Engineering an antibody Fv against a Bacillota spore coat protein

The target, a spore coat protein or one domain of it, has the sequence: MQFTQKEKMYLQDALGQERLCVTKYTNFANQVRDPEVSTLLRNIANREQQHVDTIVNLFQQAGLQVPQQ

The starting Fv has these heavy-chain (HC) and light-chain (LC) variable domains: VH: QVQLVQSGGGVVQPRRSLRLSCAASGFSRDYPGMHWVRQAPGKGLEWVAVIFLASGQTYYADSVKGRFTVSRDNSKNTLYLQMNSLRAEDTSVYYCARQVFTLISDGGGYYYIDTWGQGTLVTVSS VL: QPVLTQPPSASGSPGQRVTISCSGSSSNIGVMNVNWYQQLPGTAPKLLIYSNSNRPSGVPDRFSGSKSGTSASLAISGLQSEDEAVYYCAARPPTAYMTWVFGGGTKLTVL

This is the structural model for those sequences.
Amino acid sequence: MQFTQKEKMYLQDALGQERLCVTKYTNFANQVRDPEVSTLLRNIANREQQHVDTIVNLFQQAGLQVPQQ
Amino acid sequence: QVQLVQSGGGVVQPRRSLRLSCAASGFSRDYPGMHWVRQAPGKGLEWVAVIFLASGQTYYADSVKGRFTVSRDNSKNTLYLQMNSLRAEDTSVYYCARQVFTLISDGGGYYYIDTWGQGTLVTVSS
Amino acid sequence: QPVLTQPPSASGSPGQRVTISCSGSSSNIGVMNVNWYQQLPGTAPKLLIYSNSNRPSGVPDRFSGSKSGTSASLAISGLQSEDEAVYYCAARPPTAYMTWVFGGGTKLTVL
Repeated sequence: MQFTQKEKMYLQDALGQERLCVTKYTNFANQVRDPEVSTLLRNIANREQQHVDTIVNLFQQAGLQVPQQ
Repeated sequence: QVQLVQSGGGVVQPRRSLRLSCAASGFSRDYPGMHWVRQAPGKGLEWVAVIFLASGQTYYADSVKGRFTVSRDNSKNTLYLQMNSLRAEDTSVYYCARQVFTLISDGGGYYYIDTWGQGTLVTVSS
Repeated sequence: QPVLTQPPSASGSPGQRVTISCSGSSSNIGVMNVNWYQQLPGTAPKLLIYSNSNRPSGVPDRFSGSKSGTSASLAISGLQSEDEAVYYCAARPPTAYMTWVFGGGTKLTVL
């Protein structure tokens, strides 16, 4: 599997945005007092983590260095 | 049948070197990565290192960084762990373990370790 | 780097149900995909549950995984003497996607 330069840029941007979502929803969940709402926000963060893992795997399948955080 | 067969362990003195081998058989080379995980006597599992097969990228736990190196031969069927500057705290059973990736229908995915080698004991003693 | 915390031991009688918990040091276990491994005495670990609740082929349905709030759980129903083992939870940290973290392990005794 190979990507064009532009496709690499799109995947790097998507990876950065998905990581940001994981961080934001995790932070929101840690600050919310209602345990049911906190659990829902952690579930959302877990979903975004699964998207991160898919994009990481695309980089790895292409033999590319995965951008750090 | 997927199998990971390990060899190369033994008793060594501190500050010496040892190389562990992990031979993969019964499966293709279409999995993303291979890990080393160790277990000190009577203790739990500790992640050590990974190599990703397509990229050749390696990552190490801080406890072994600079001393241990993961490599593979050109056939990509055998994985090595080169352990240099060994210390008493490196005494463990060392496992190699296969990491796979599963994509789910909505575009999410998971990595997980699905197969482990039988383990190789390394004892570091004076 | 998150720490995964498990009780060091658990016990039950044959036929009973036992639950083993796994929690994260920063209350973020809910963000992670949790795997469970069984290690029988003198053997390598074996995959029991992946991605919170999925059973691989060959694992009996009396083993189940779940994740609720800030903890993950492994449940073993219909406890049998061969279930006596050490059970580990494991997860990849959310920001350190290249590594694995293991819980300390729970030694299950069948009475």

The site is a largely polar helical surface, including Asn46, Gln50, Asp53, Asn57 and Gln60, and a loop from Gly63 to Val66. Antibody residues are marked HC or LC and numbered sequentially along each chain; unmarked residues belong to the target. Every structure and outcome here comes from computer prediction, and none from experiment. Each round mutates the template, the best design so far, and is judged against it.

Round 1 combines HC Y111R with LC S26L. HC Tyr111 packs against Asp53, Val56 and Asn57 and hydrogen-bonds to Asn57, while LC Ser26 has no steady contact. The variant is predicted to bind more weakly. HC Arg111 retains only packing on Asp53, and LC Leu26 adds nothing, suggesting that a charge complementary to Asp53 cannot replace the ring and its hydroxyl.

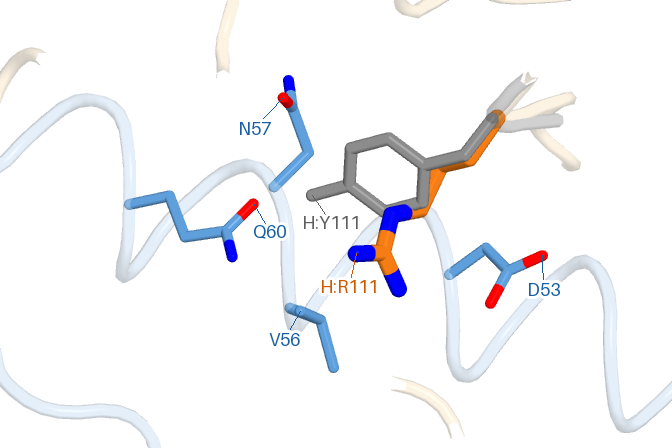
HC Y111R near Asp53, Val56, Asn57 and Gln60, with the old side chain gray, the new one orange and target residues blue. In every panel, a dashed line is a polar contact in that particular model; some don't hold up in repeat predictions, and the text doesn't count them.

Round 2 makes HC Y110S and LC N33Y. HC Tyr110 rests on Gln50, and LC Asn33 hydrogen-bonds to Asn46 and Gln50. The result is inferior by the score. No reliable pose emerges, so lost packing and crowding by the new ring are only possible explanations.

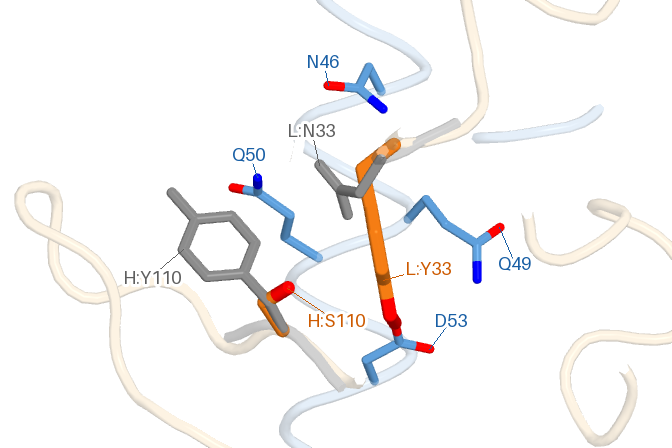
LC N33Y and HC Y110S near Asn46, Gln49, Gln50 and Asp53.

In round 3, HC A54K and HC I104L replace residues that only graze the target, the alanine at Gln60 and Gly63, the isoleucine at Arg47 and Gln50. This design is a better predicted binder and becomes the template. HC Lys54 packs on Gln61, while HC Leu104 remains marginal. Elsewhere, HC Gln57 gains packing on Val66 and some hydrogen bonds are exchanged. The lysine's reach may help, although neither mutation is tested alone.

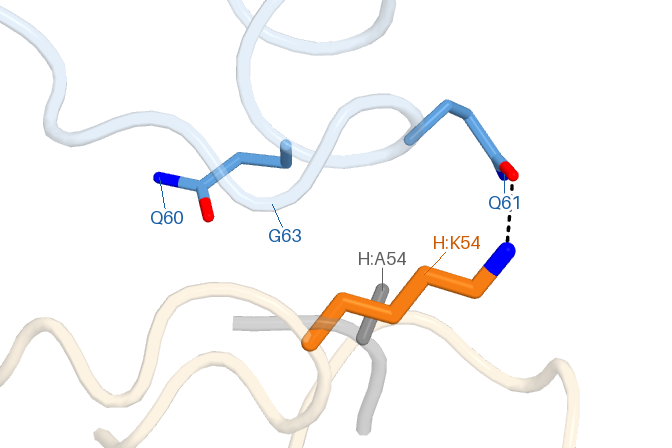
HC A54K near Gln60, Gln61 and Gly63.

Round 4 pairs HC F101T with LC G30R. HC Phe101 lies across Asp53, Thr54 and Asn57, and LC Gly30 brushes Arg42. The pair is computed to be strongly unfavorable, with no dependable pose. Threonine may cover too little of the helix, or the new arginine may repel Arg42.

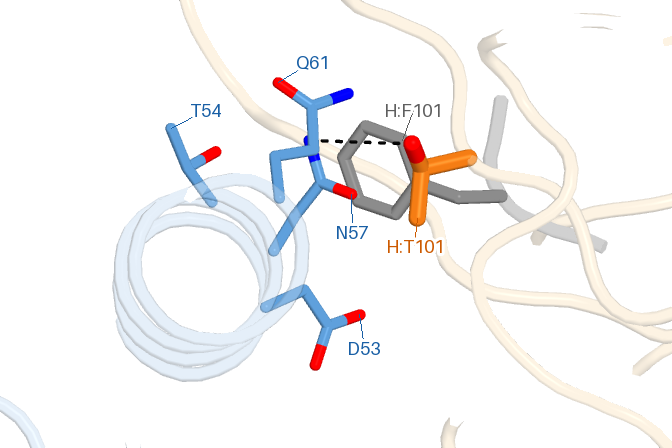
HC F101T near Asp53, Thr54, Asn57 and Gln61.

HC K54P and HC F101V, in round 5, alter the lysine on Gln61 and the same phenylalanine. Predicted binding is much weaker, and the pose is again uncertain. A small, branched residue at HC 101 is common to this round and the previous one, which points to a need for the ring, though proline could also distort CDR-H2.

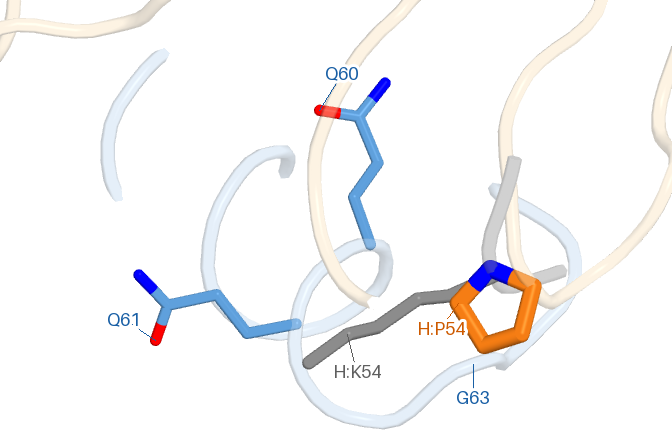
HC K54P near Gln60, Gln61 and Gly63.

Round 6 introduces HC S55D and LC N33L. HC Ser55 hydrogen-bonds to Gln60, packs on Gly63 and Leu64, and bonds through its backbone to Gln65; LC Asn33 bonds to Asn46. The variant is a poorer predicted binder. HC Asp55 shifts to Gln65 and the Val66 backbone, and LC Leu33 merely packs on Asn46 and Gln50. The new contacts apparently do not repay the lost hydrogen bonds.

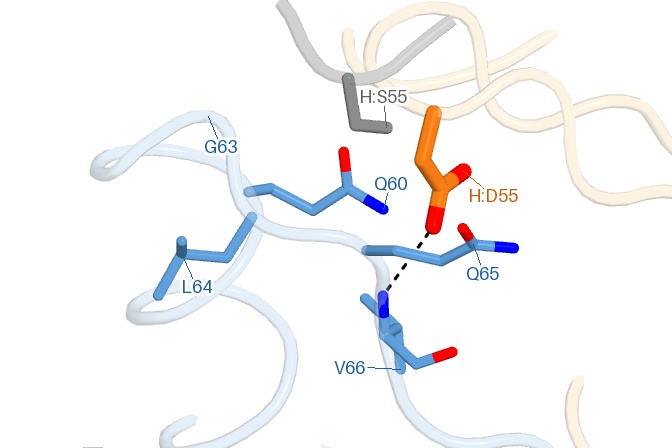
HC S55D near Gln60, Gly63, Leu64, Gln65 and Val66.

Round 7 tests HC Q57I with HC G109R. HC Gln57 packs on Gln65 and Val66 and bonds to the Val66 backbone, while the HC Gly109 backbone bonds to Gln50 and Thr54. By the score, the design is far inferior, and it cannot be placed with confidence. Isoleucine has no hydrogen-bonding side chain, and arginine may not fit where the backbone lies so near the helix.

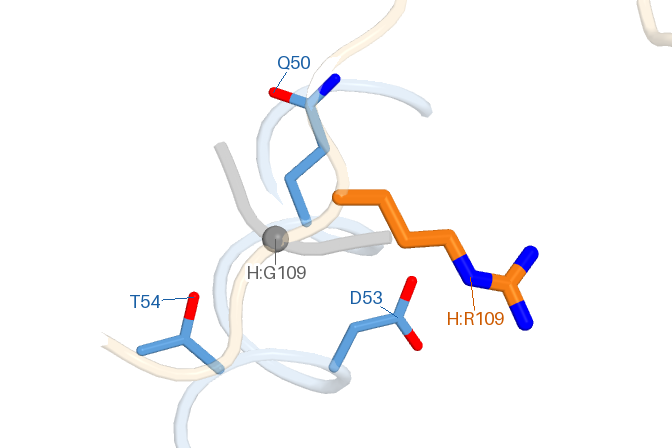
HC G109R near Gln50, Asp53 and Thr54.

Round 8 brings HC F101Y, at the ring on Asp53, Thr54 and Asn57, and LC V31T, at a valine that packs on Thr26 and Ala45 and bonds through its backbone to Asn46. Predicted binding is essentially unchanged, so the template stays. HC Tyr101 still covers Thr54 and Asn57, and LC Thr31 keeps the valine's contacts. Preserving shape seems sufficient at both positions.

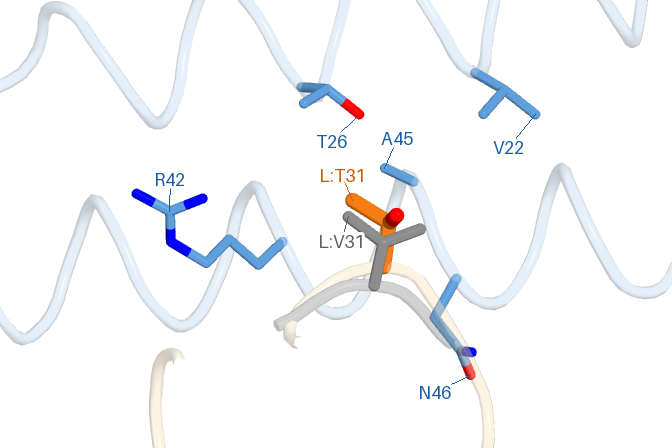
LC V31T near Val22, Thr26, Arg42, Ala45 and Asn46.

In round 9, LC V31L changes that valine again, and HC D106L replaces an aspartate salt-bridged to Arg47. The combination is computed to be unfavorable. HC Leu106 scarcely reaches Arg47 and His51, and LC Leu31 trades Ala45 for Arg42. The missing charge pair is a likely cost, though the longer side chain at LC 31 may also fit less well.

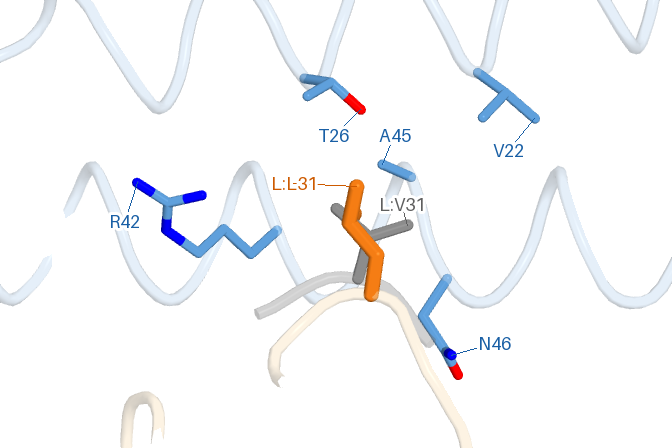
LC V31L near Val22, Thr26, Arg42, Ala45 and Asn46.

Round 10 makes HC S55F and HC G108F. The serine sits against Gln60 and the target loop, and the glycine lightly touches Gln50 and Thr54. This variant is predicted to bind far more weakly. Without a trustworthy pose, one can only infer that a bulky ring overfills one or both spaces.

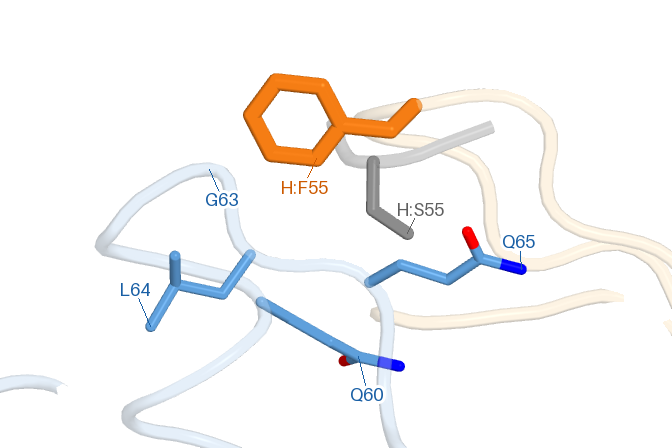
HC S55F near Gln60, Gly63, Leu64 and Gln65.

Round 11 joins HC D30S, at a residue with no steady contact, to HC Q57H, at the glutamine on Gln65 and Val66. The outcome is a much poorer predicted binder. HC Ser30 makes no steady contact either, and HC His57 bonds to Gln65 but loses Val66. Backbone hydrogen bonds from HC Ser55 to Gln65 and HC Gly109 to Gln50 also disappear. Together with round 7, this suggests that glutamine's length and amide suit the target loop.

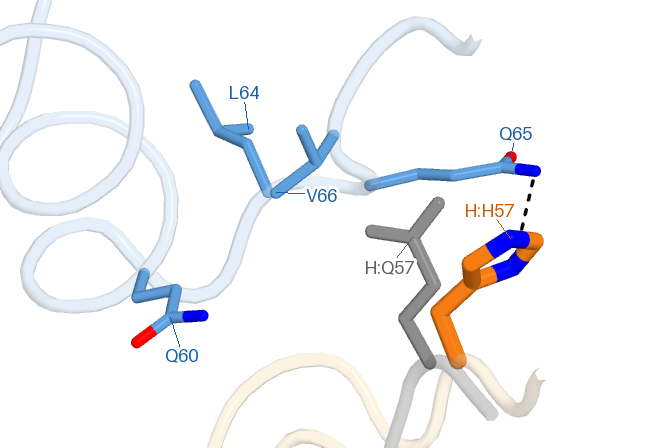
HC Q57H near Gln60, Leu64, Gln65 and Val66.

HC L104G and HC G108P follow in round 12. Both original residues skim Gln50, and the glycine also skims Thr54. The design is inferior by the score. HC Gly104 loses contact, while HC Pro108 packs on Arg47, Gln50 and His51. However, HC Gly109 loses its bond to Gln50, and HC Tyr111 loses bonds to Asp53 and Asn57. A reshaped CDR-H3 probably sacrifices more than the proline gains.

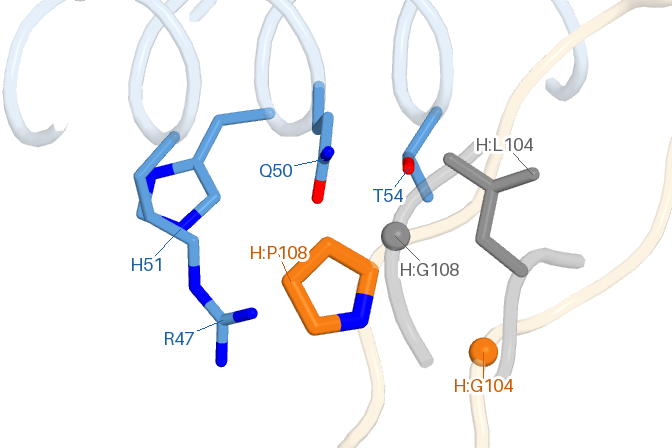
HC G108P and HC L104G near Arg47, Gln50, His51 and Thr54.

Round 13 makes LC S53N and LC P94L. The serine has no steady contact, and the proline sits at the fringe of Val22 and Gln49. Predicted to bind more tightly, this design becomes the template. LC Leu94 packs on Val22, whereas LC Asn53 stays off the target. Covering a hydrophobic spot on this polar surface is the plausible benefit, though the leucine's effect is not isolated.

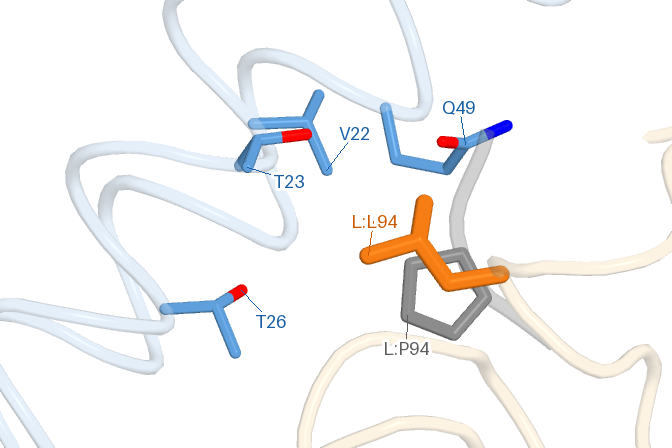
LC P94L near Val22, Thr23, Thr26 and Gln49.

Round 14 combines HC S55A with LC S26K. These serines hydrogen-bond to Gln60 and, in the current template, Asn30, respectively. The change is computed to be unfavorable. HC Ala55 keeps its hold on the loop, and LC Lys26 packs on Asn30 and makes a backbone bond to Arg42. Yet both serine bonds are gone, as is the one from HC Gln57 to Gln60, suggesting that the small hydroxyls matter.

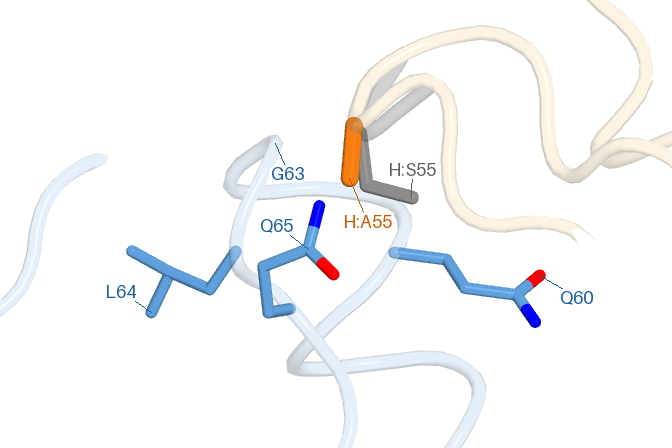
HC S55A near Gln60, Gly63, Leu64 and Gln65.

In round 15, LC M32F and LC Y97P replace residues packed on Gln49 and Val56, respectively. The variant is level with the template by the score and is not kept. LC Phe32 still packs on Gln49, and LC Pro97 only grazes Gln69, while LC Met98 gains Val66. The tyrosine appears dispensable, or its loss is offset.

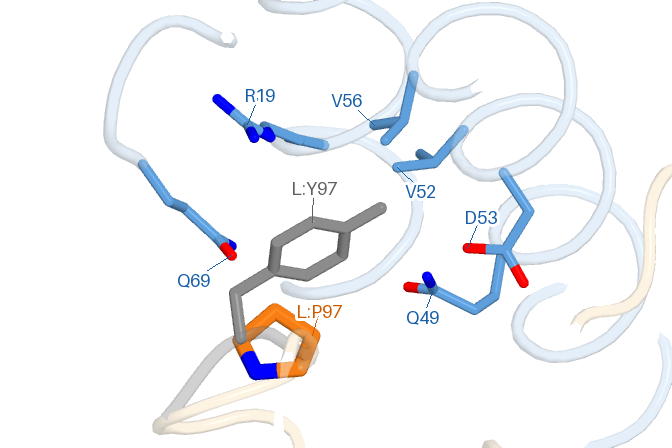
LC Y97P near Arg19, Gln49, Val52, Asp53, Val56 and Gln69.

Round 16 again removes the tyrosine on Val56 with LC Y97P, now alongside HC T102R, at a threonine with no steady contact. This design is superior by the score and is kept. Neither new residue contacts the target steadily. The HC Gly107 backbone regains a bond to Thr54 and LC Met98 packs on Val66, but HC Tyr111 loses some contacts. These shifts do not clearly explain the gain, which may come indirectly from loop conformation.

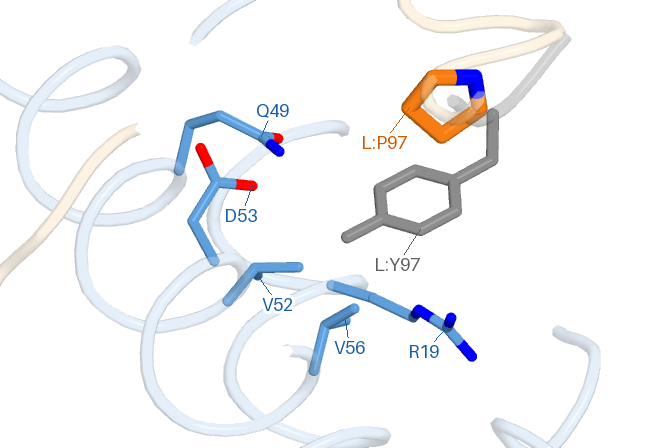
LC Y97P near Arg19, Gln49, Val52, Asp53 and Val56.

The best design overall carries HC A54K, T102R and I104L with LC S53N, P94L and Y97P. It has a confidently modelled interface and is predicted to bind far more tightly than the starting Fv. Its sequence is: VH: QVQLVQSGGGVVQPRRSLRLSCAASGFSRDYPGMHWVRQAPGKGLEWVAVIFLKSGQTYYADSVKGRFTVSRDNSKNTLYLQMNSLRAEDTSVYYCARQVFRLLSDGGGYYYIDTWGQGTLVTVSS VL: QPVLTQPPSASGSPGQRVTISCSGSSSNIGVMNVNWYQQLPGTAPKLLIYSNNNRPSGVPDRFSGSKSGTSASLAISGLQSEDEAVYYCAARPLTAPMTWVFGGGTKLTVL

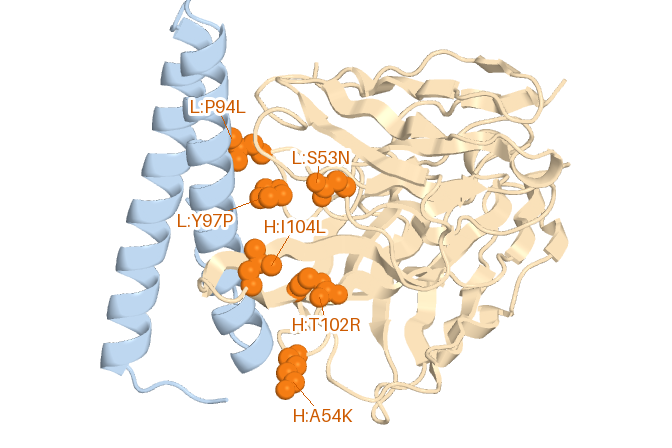
The final complex, with the target pale blue, the binder pale orange and side chains that differ from the start as orange spheres.

For this target, the predictions favor aromatic residues at HC 101 and HC 111 over the helix from Asp53 to Asn57, with glycines at HC 107 to 109 letting the backbone approach Gln50 and Thr54. They favor hydrogen-bonding side chains nearby: HC Ser55 and HC Gln57 for Gln60 and the loop, LC Asn33 for Asn46, and LC Ser26 for Asn30. LC Arg92 pairs with Asp53, though it is never varied. The preferred design also has valine at LC 31, where threonine seems tolerated, leucine at LC 94 on Val22, and lysine at HC 54 on Gln61. Since mutations come in pairs, these assignments remain inferences. The predictions disfavor small residues at HC 101, bulk or proline in the glycine stretch, a nonpolar residue at HC 106, and extra packing gained at the expense of existing hydrogen bonds.